# Side-chain substitutions in a minibinder against tRNA(adenine(34)) deaminase

The target was tRNA(adenine(34)) deaminase.

Target sequence: MITPEDEALLRRAVGLAARAVAQGDAPYGSLLAGPGGEVLAEAHNTVRRDNDISAHPELKLARWAARELDEATAARTTMYTSCQPCGMCAGGIVRSGLGRVVYALSTEQLVELNPASGAWPDVVQDGPALLSEARVPIEDYYRS

Starting binder sequence: SPLMVLARTLKMALEAGDLEQAIDLGVKVYQDEEDDVGPPPKATPEEGIAAYEALAEFFEDEEDKAFFLEVIEQLKKKVEEANQ

Predicted starting complex, target first:
């Protein structure tokens, strides 16, 4: 359920998206807020500025949260983002321990505005192979 | 224009009554940062207004520039009203 406070923070994330565009990057912005609405960190897209295909605000903030927040704090922290996270960012968010994600535009809404946003082509993946060798470092690391 | 997105967003922040966002929004547009991830800038009203006035110089279209300058004047008015 989206509250008026959630909407205010989503508006702020949209402002960060506008900041990305003003700097010559794609229009995506995100922030992290504690349970009282305090903004702990914010970010916008810097893929072009940084020449880094992974420089999405959601992923940058998920990484920031993993480094800077303890587990209990991360669990009480909400990400507000201008657009629903893509598969790359969603994976990072899961690993970060963040408790909630609130987005303004869904992926479907974004694709209507920019069809290229829906492109998620498959990559050829071949395997498995070399089980007896590949398992050794796994078994050694996780031994007990 | 990329700057018109900023201008329209500033206007939306003012209409929503979010003066803190309105002040902060433009401050980091031309800052040289390796990593933009971090807490909000918490700019003073003077810093925010100065940042927008500097950005106005980058508008190529005179009608767009006029719109942006009008929104900056609205920001100044809101800041003035907030200063008792």
């Amino acid at each position: 359920m989206i509250t008026p406070e959630d909407e205010a923070l989503l508006r702020r994330a949209v402002g960060l998206a506008a900041r990305a565009v003003a700097q010559g990057d794609a229009p995506y912005g995100s922030l992290l807020a504690g349970p009282g609405g305090e903004v702990l960190a914010e970010a916008h897209n810097t893929v072009r500025r940084d020449n880094d295909i992974s420089a999405h605000p959601e992923l940058k903030l998920a990484r920031w949260a993993a480094r800077e927040l303890d587990e209990a704090t991360a669990a009480r922290t909400t990400m507000y983002t201008s657009c629903q996270p893509c598969g790359m960012c969603a994976g990072g968010i899961v690993r970060s321990g963040l408790g909630r994600v609130v987005y303004a535009l869904s992926t479907e809404q974004l694709v209507e505005l920019n069809p290229a946003s829906g492109a998620w082509p498959d990559v050829v993946q071949d395997g498995p192979a070399l089980l007896s060798e590949a398992r050794v470092p796994i078994e050694d690391y996780y031994r007990s | 224009s990329p700057l018109m997105v900023l201008a329209r967003t500033l206007k939306m922040a003012l209409e929503a009554g979010d003066l803190e966002q309105a002040i902060d929004l433009g401050v980091k547009v031309y800052q040289d940062e390796e990593d933009d991830v971090g807490p909000p800038p918490k700019a003073t009203p003077e810093e925010g207004i100065a940042a927008y006035e500097a950005l106005a110089e980058f508008f190529e279209d005179e009608e767009d520039k006029a719109f942006f300058l009008e929104v900056i004047e609205q920001l100044k008015k809101k800041v003035e009203e907030a200063n008792q």

All structures and outcomes here were computed, and no affinity was measured.

## Trial 1

When Pro2→Ser + Gln21→Phe + Gly38→Arg was introduced into the starting binder, predicted binding weakened. Binder Pro2 had touched target Val21, Gln21 had engaged target Arg11 and Arg12, and Gly38 had formed a backbone hydrogen bond with target Glu42. The variant could not be placed reliably, leaving the cause unresolved, and the starting design was kept.

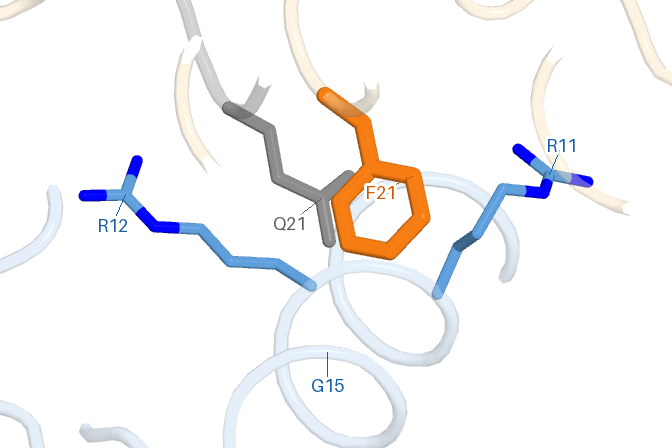
Gln21→Phe near target Arg11, Arg12 and Gly15, with the old side chain gray, the new one orange and target residues blue. Throughout, dashed lines are the polar contacts of just the one model drawn; some don't hold up in repeat predictions, and the text doesn't count them.

## Trial 2

Grafting Pro2→Arg + Asp36→Glu + Gly38→Met + Pro41→Ile onto the starting design greatly improved its predicted grip. In the binder's loop, the longer Glu36 traded salt bridges with target Arg49 and Lys60 for ones with Arg63 and Arg67. Met38 kept the backbone bond to target Glu42 and added side-chain packing against Glu42, Ala43 and His44. Binder Arg2 extended to target Gly24, while Ile41 remained peripheral. No substitution could be credited alone, and all four were carried forward.

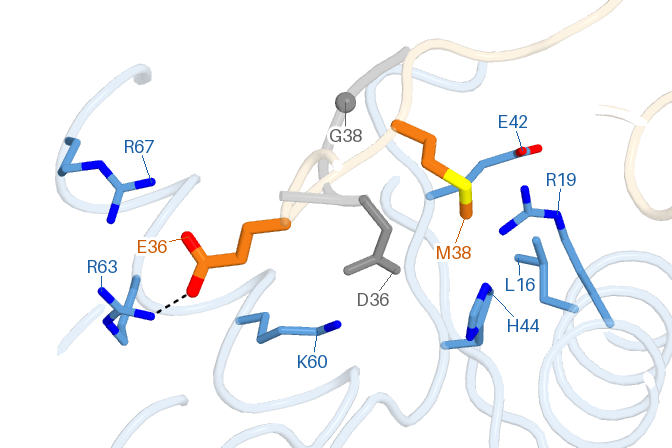
Asp36→Glu and Gly38→Met with target Arg19, Glu42, His44, Lys60, Arg63 and Arg67.

## Trial 3

With Lys28→Met adopted, the target was predicted to be held more tightly. Lys28, in the binder's second helix, had formed a salt bridge with target Glu42 but lay close to the like-charged Arg12. Methionine instead nestled against target Arg12, Gly15 and Leu16. Removing repulsion and adding nonpolar contact apparently outweighed the lost bridge, and Met28 was retained.

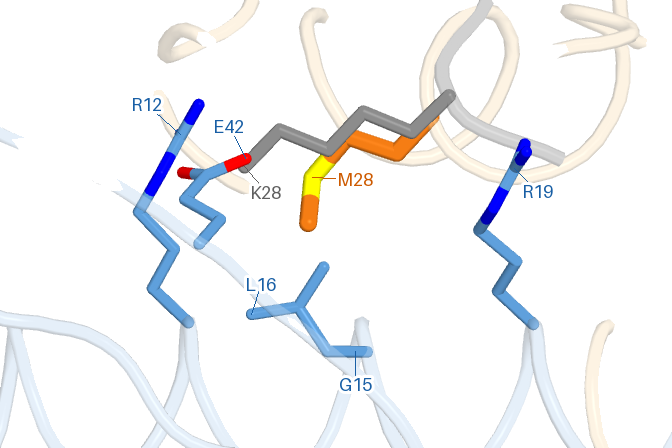
Lys28→Met among target Arg12, Gly15, Leu16, Arg19 and Glu42.

## Trial 4

Introducing Val5→Leu + Leu25→Phe + Asp32→Glu + Glu36→Gln sharply weakened predicted binding, and the set was dropped. Neutral Gln36 gained a hydrogen bond to target Asp50 but lost the salt bridges to Arg63 and Arg67, a plausible cost. The bulkier Phe25 reached target Ala18 and may also have contributed, since binder Met28 lost contact with target Gly15. Leu5 and Glu32 kept their predecessors' partners.

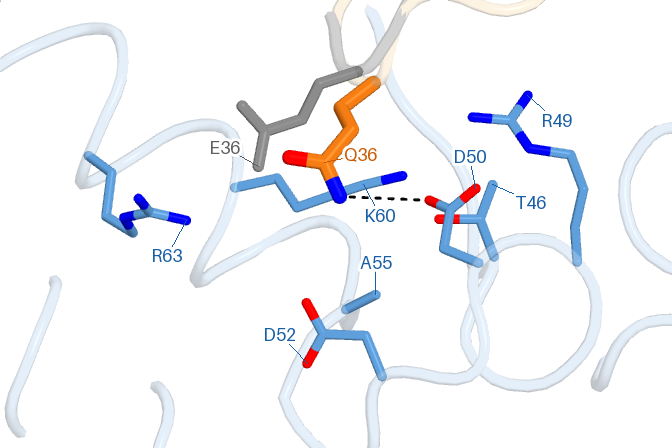
Glu36→Gln near target Arg49, Asp50, Lys60 and Arg63.

## Trial 5

Grafting Leu25→Lys onto the best design so far greatly loosened its predicted grip. Binder Leu25 had covered target Gly15, whose lack of a side chain leaves room for close nonpolar packing. Lysine probably brought an unpaired charge to this arginine-flanked patch, although no dependable complex emerged to show it. Leucine stayed.

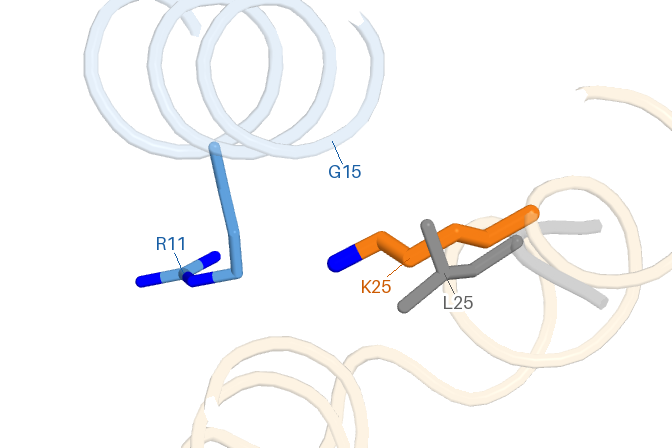
Leu25→Lys beside target Arg11 and Gly15.

## Trial 6

With Gln21→Leu + Gln31→Val + Glu33→Asp adopted, the modelled hold on the target tightened. Binder Leu21 gave up a hydrogen bond to target Arg12 but still lay against Arg11 and Arg12, whose aliphatic stems can accommodate a nonpolar neighbour. Binder Met12 newly touched target Arg11 and Val14. Val31 kept its backbone bond to target Arg19, whereas Asp33 lost that partner and kept Arg49. The three were carried forward without their contributions being separated.

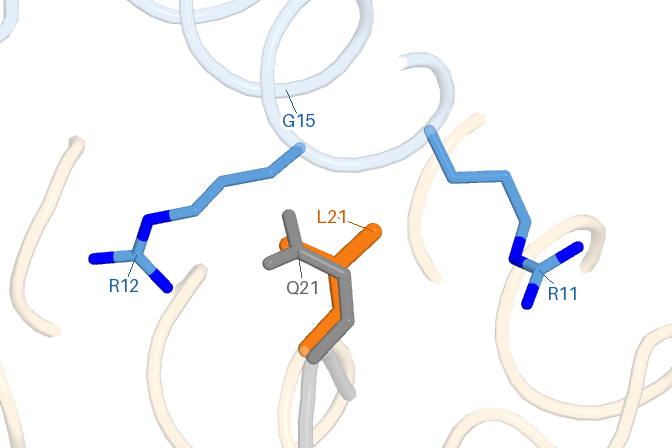
Gln21→Leu beside target Arg11, Arg12 and Gly15.

## Trial 7

When Arg2→Ser + Met12→Arg + Met28→Arg was introduced, predicted binding fell steeply, and the set was discarded. Short Ser2 touched target Val21 but no longer Ala22 or Gly24. The binder's new arginines lost the packing of both methionines, against target Arg11 and Val14 from position 12 and target Arg12, Gly15 and Leu16 from position 28. Repulsion from this basic surface may have contributed.

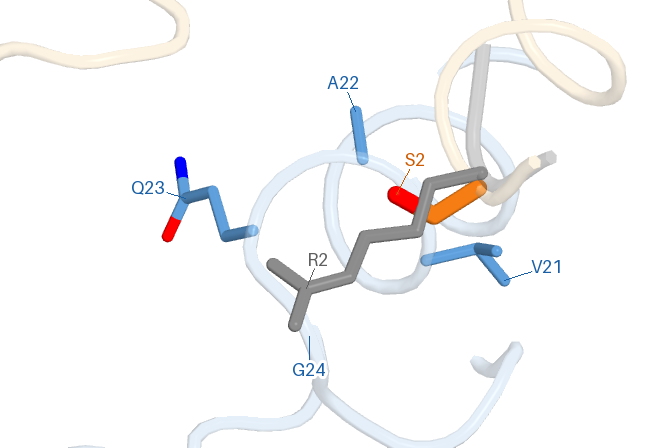
Arg2→Ser near target Val21, Ala22, Gln23 and Gly24.

## Trial 8

Grafting Arg2→Lys onto the best design so far left its predicted grip essentially unchanged. Lysine, near the start of the binder's first helix, still met target Val21 and Ala22, losing only Gly24. Either long side chain seemed adequate, and arginine was kept.

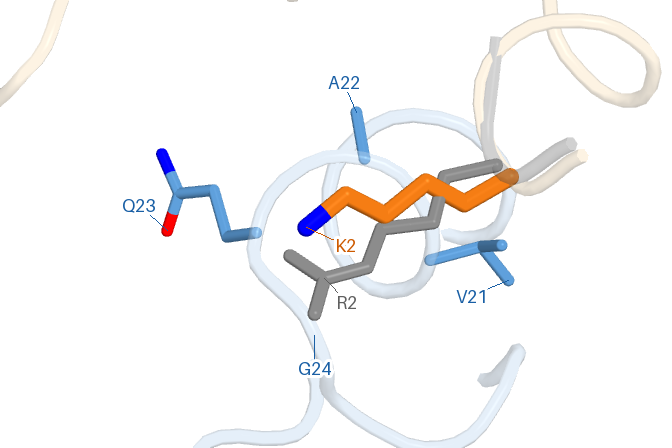
Arg2→Lys near target Val21, Ala22, Gln23 and Gly24.

## Trial 9

With Asp24→Gly adopted, the target was predicted to be held far more weakly. The salt bridge from the binder's second helix to target Arg12 vanished, as did binder Met28's contact with that arginine. Aspartate probably positioned Arg12, though glycine may also have destabilized the helix. Asp24 was retained.

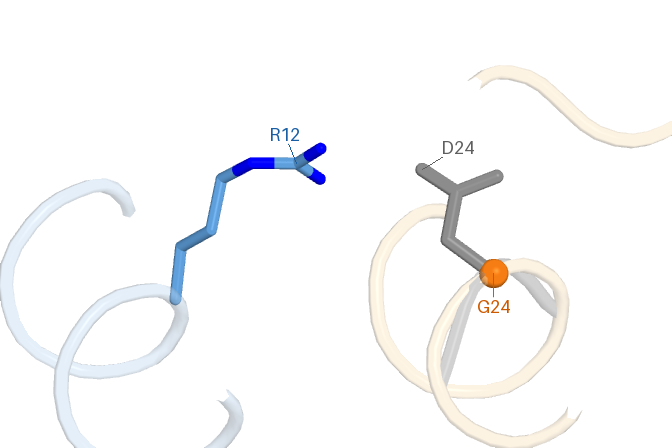
Asp24→Gly opposite target Arg12.

## Trial 10

Introducing Met28→Leu + Asp35→Ile + Val37→Ala + Pro40→Gln weakened predicted binding substantially, and none was kept. Branched Leu28 touched target Leu16 and Arg19 but missed Arg12 and Gly15, and Ile35 lost the backbone bond to target Arg49. Binder Val37 had sat among target Ala41, Lys60, Leu61 and Trp64, of which the smaller alanine reached only Trp64. Gln40's added contacts with target Arg12 and Glu42 evidently did not compensate.

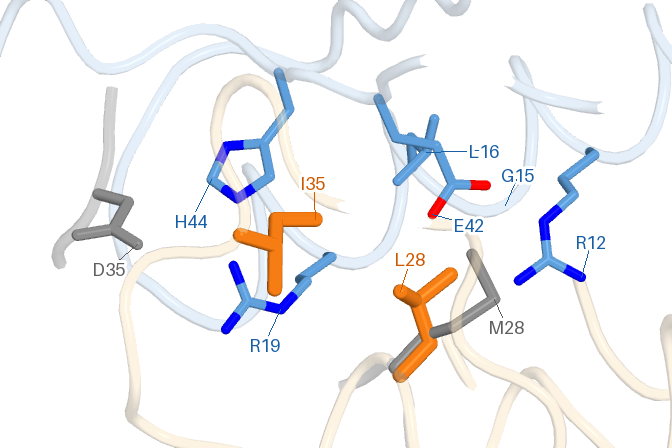
Met28→Leu and Asp35→Ile with target Arg12, Gly15, Leu16, Arg19, Glu42 and His44.

## Trial 11

Grafting Asp24→Tyr + Glu34→Trp + Pro39→Asn onto the best design so far markedly loosened its predicted grip, so the set was dropped. Tyr24 touched target Arg12 and hydrogen-bonded to Glu42 but could not replace the salt bridge, consistent with a need for negative charge there. Trp34 lost the backbone bond to target Arg49, and Asn39 stayed marginal.

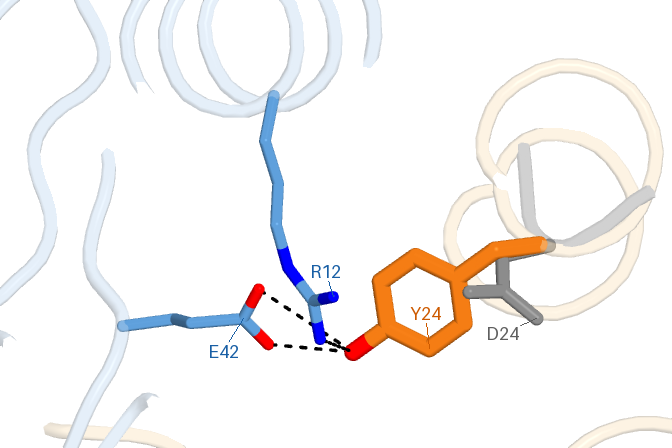
Asp24→Tyr near target Arg12 and Glu42.

## Trial 12

With Thr9→Arg + Asp32→Gly + Glu34→Asp + Ile41→Lys adopted, the modelled hold was much weaker. Binder position 9 shifted from target Ala18 to Val14, and binder Met12 lost Arg11 and Val14, perhaps displaced by the long arginine. Asp34 lost the backbone bond to target Arg49, Gly32 remained peripheral, and Lys41 added a backbone bond to target Glu42. All four were discarded.

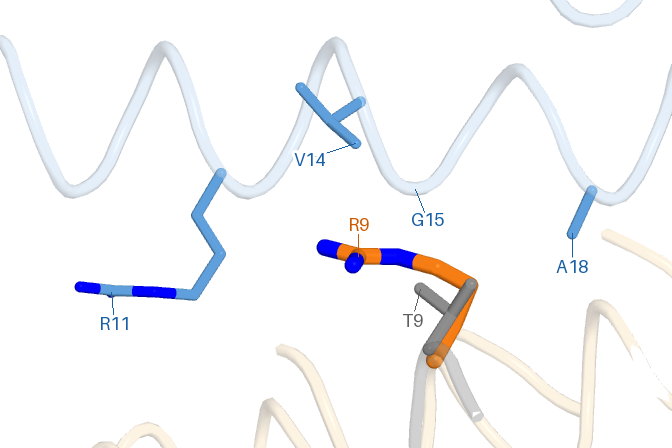
Thr9→Arg near target Arg11, Val14, Gly15 and Ala18.

## Trial 13

When Ala16→Ile was introduced, predicted binding weakened. Isoleucine, in the binder's first helix, still touched target Arg11, but binder Met12 lost target Arg11 and Val14, and binder Leu21 lost target Arg12. The extra bulk seemed to disturb neighbouring contacts, and alanine stayed.

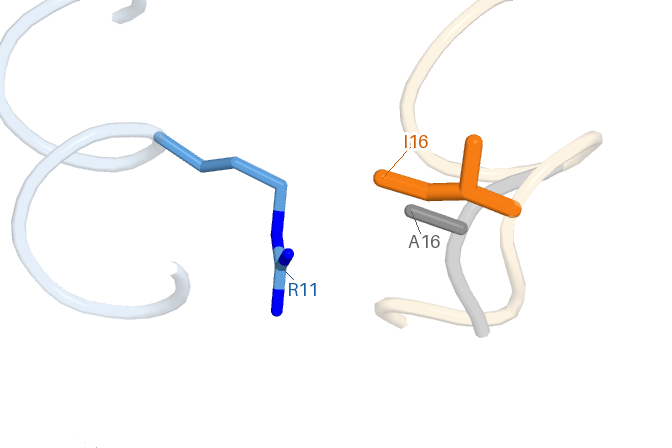
Ala16→Ile beside target Arg11.

## Trial 14

Grafting Asp33→Glu + Glu34→Tyr + Pro39→Asp onto the best design so far loosened its predicted grip. Binder positions 33 and 34 both lost their backbone bonds to target Arg49, suggesting a change in loop shape, while Asp39 only grazed target Glu42. The set was not kept.

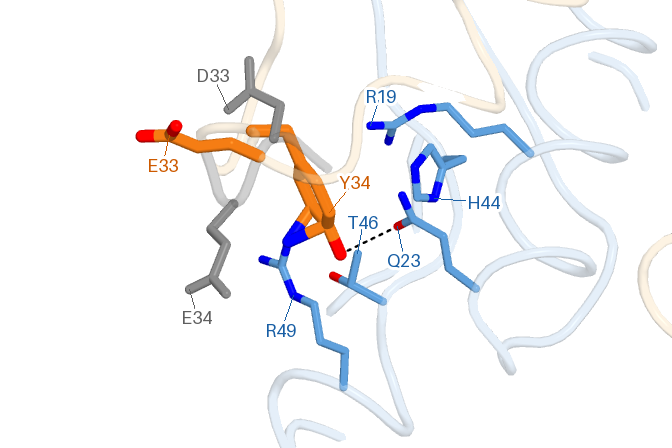
Asp33→Glu and Glu34→Tyr near target Arg19, His44 and Arg49.

## Trial 15

With Met28→Asp adopted, the target was predicted to be held more weakly. Aspartate gained a salt bridge with target Arg19 but approached the like-charged Glu42 and gave up packing against Arg12, Gly15 and Leu16. As with lysine earlier, one ion pair seemed a poor exchange for that packing, and methionine remained.

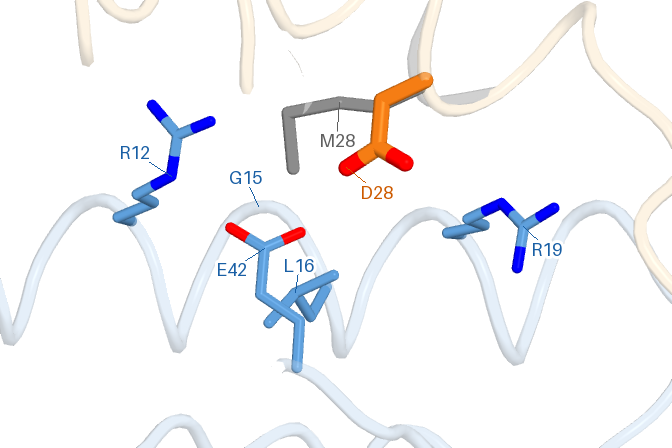
Met28→Asp among target Arg12, Gly15, Leu16, Arg19 and Glu42.

## Trial 16

Introducing Asp32→Asn left predicted binding about the same. This binder loop residue had only brushed target Arg19 and Gln23, and asparagine still skimmed Arg19, so the charge appeared dispensable. Aspartate was kept.

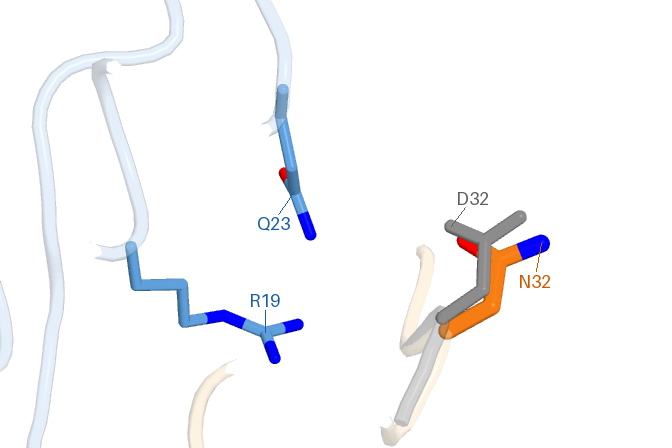
Asp32→Asn near target Arg19 and Gln23.

## Trial 17

Grafting Arg2→Lys + Leu10→Ile + Glu36→Asp + Pro39→Ile onto the best design so far greatly loosened its predicted grip. The shorter Asp36 lost the salt bridges to target Arg63 and Arg67 and lay near the like-charged Asp50. It was the likeliest cause, since Lys2 had been tolerated alone and binder positions 10 and 39 made little or no target contact. None was carried forward.

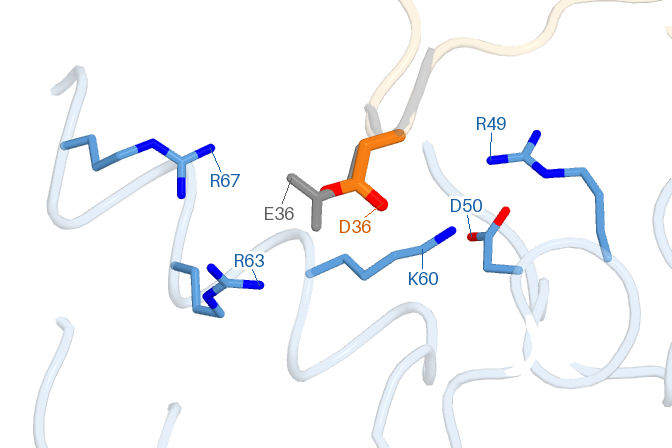
Glu36→Asp near target Arg49, Asp50, Lys60, Arg63 and Arg67.

## Trial 18

With Leu3→Tyr adopted, the target was predicted to be held about equally tightly. Tyrosine rested against target Ala22, which leucine had scarcely reached, and binder Arg2 exchanged its contact with target Gly24 for a hydrogen bond to the Ala22 backbone. These shifts at the interface's edge brought no net gain, and leucine stayed.

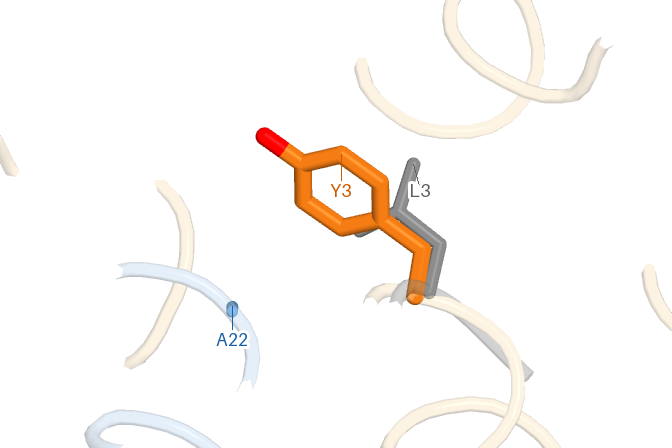
Leu3→Tyr beside target Ala22.

## Trial 19

When Leu25→Ala + Val31→Ala + Val37→Met was introduced, predicted binding weakened drastically, and the set was dropped. Ala25 may have left target Gly15 uncovered, and Met37 may have crowded valine's site beside target Leu61 and Trp64. Binder Val31 had bonded to target Arg19 through its backbone. Without a trustworthy model of the complex, these explanations remained conjectural.

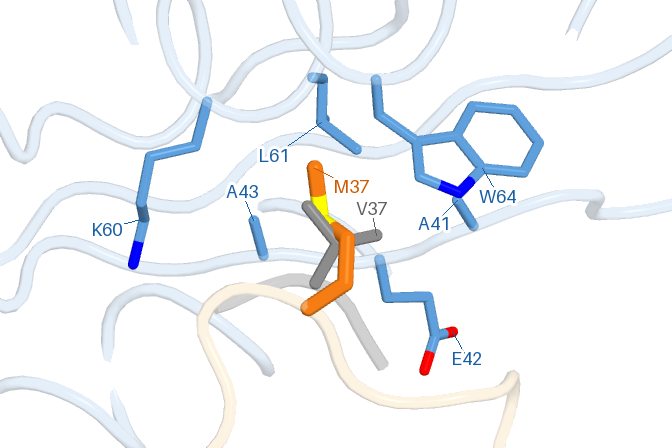
Val37→Met near target Ala41, Lys60, Leu61 and Trp64.

## The resulting design and the target's preferences

The best design overall came from trial 6 and carried Pro2→Arg + Gln21→Leu + Lys28→Met + Gln31→Val + Glu33→Asp + Asp36→Glu + Gly38→Met + Pro41→Ile. Its interface was confidently modelled, and its predicted binding far exceeded that of the starting design.

Final binder sequence: SRLMVLARTLKMALEAGDLELAIDLGVMVYVDDEDEVMPPIKATPEEGIAAYEALAEFFEDEEDKAFFLEVIEQLKKKVEEANQ

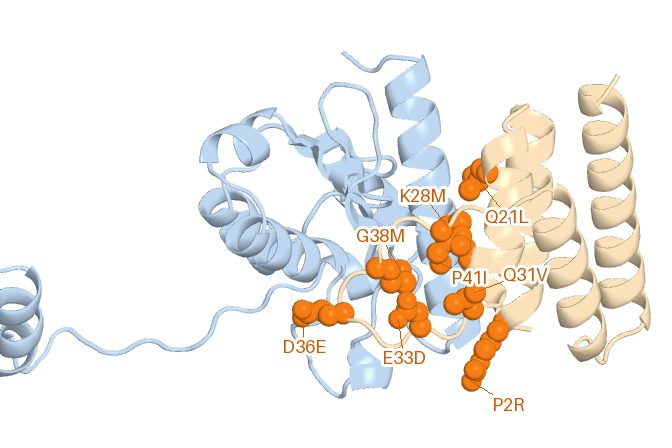
The final complex, with the target pale blue, the binder pale orange and side chains differing from the start shown as orange spheres.

Along the target helix spanning Arg11 to Ala22, the predictions favored nonpolar packing supported by a well-placed acid. Single substitutions supported binder Leu25 over target Gly15, Met28 against target Arg12, Gly15 and Leu16, Asp24 paired with target Arg12, and a small Ala16 beside target Arg11. Binder Met12 and Leu21 extended this surface, and position 2 accepted arginine or lysine.

In the binder's loop, where the evidence came from combined substitutions, the predictions favored the length and charge of Glu36 for target Arg63 and Arg67, Val37 beside target Leu61 and Trp64, and Met38 across target Glu42 and His44. They also favored keeping the backbone at positions 33 to 35 bonded to target Arg49. Peripheral binder positions 3 and 32 tolerated the single changes tried. The changes to avoid, by these predictions, were lysine at binder position 25, either charge at 28, extra bulk at 16, removal of the acid at 24, and probably a shorter or neutral side chain at 36.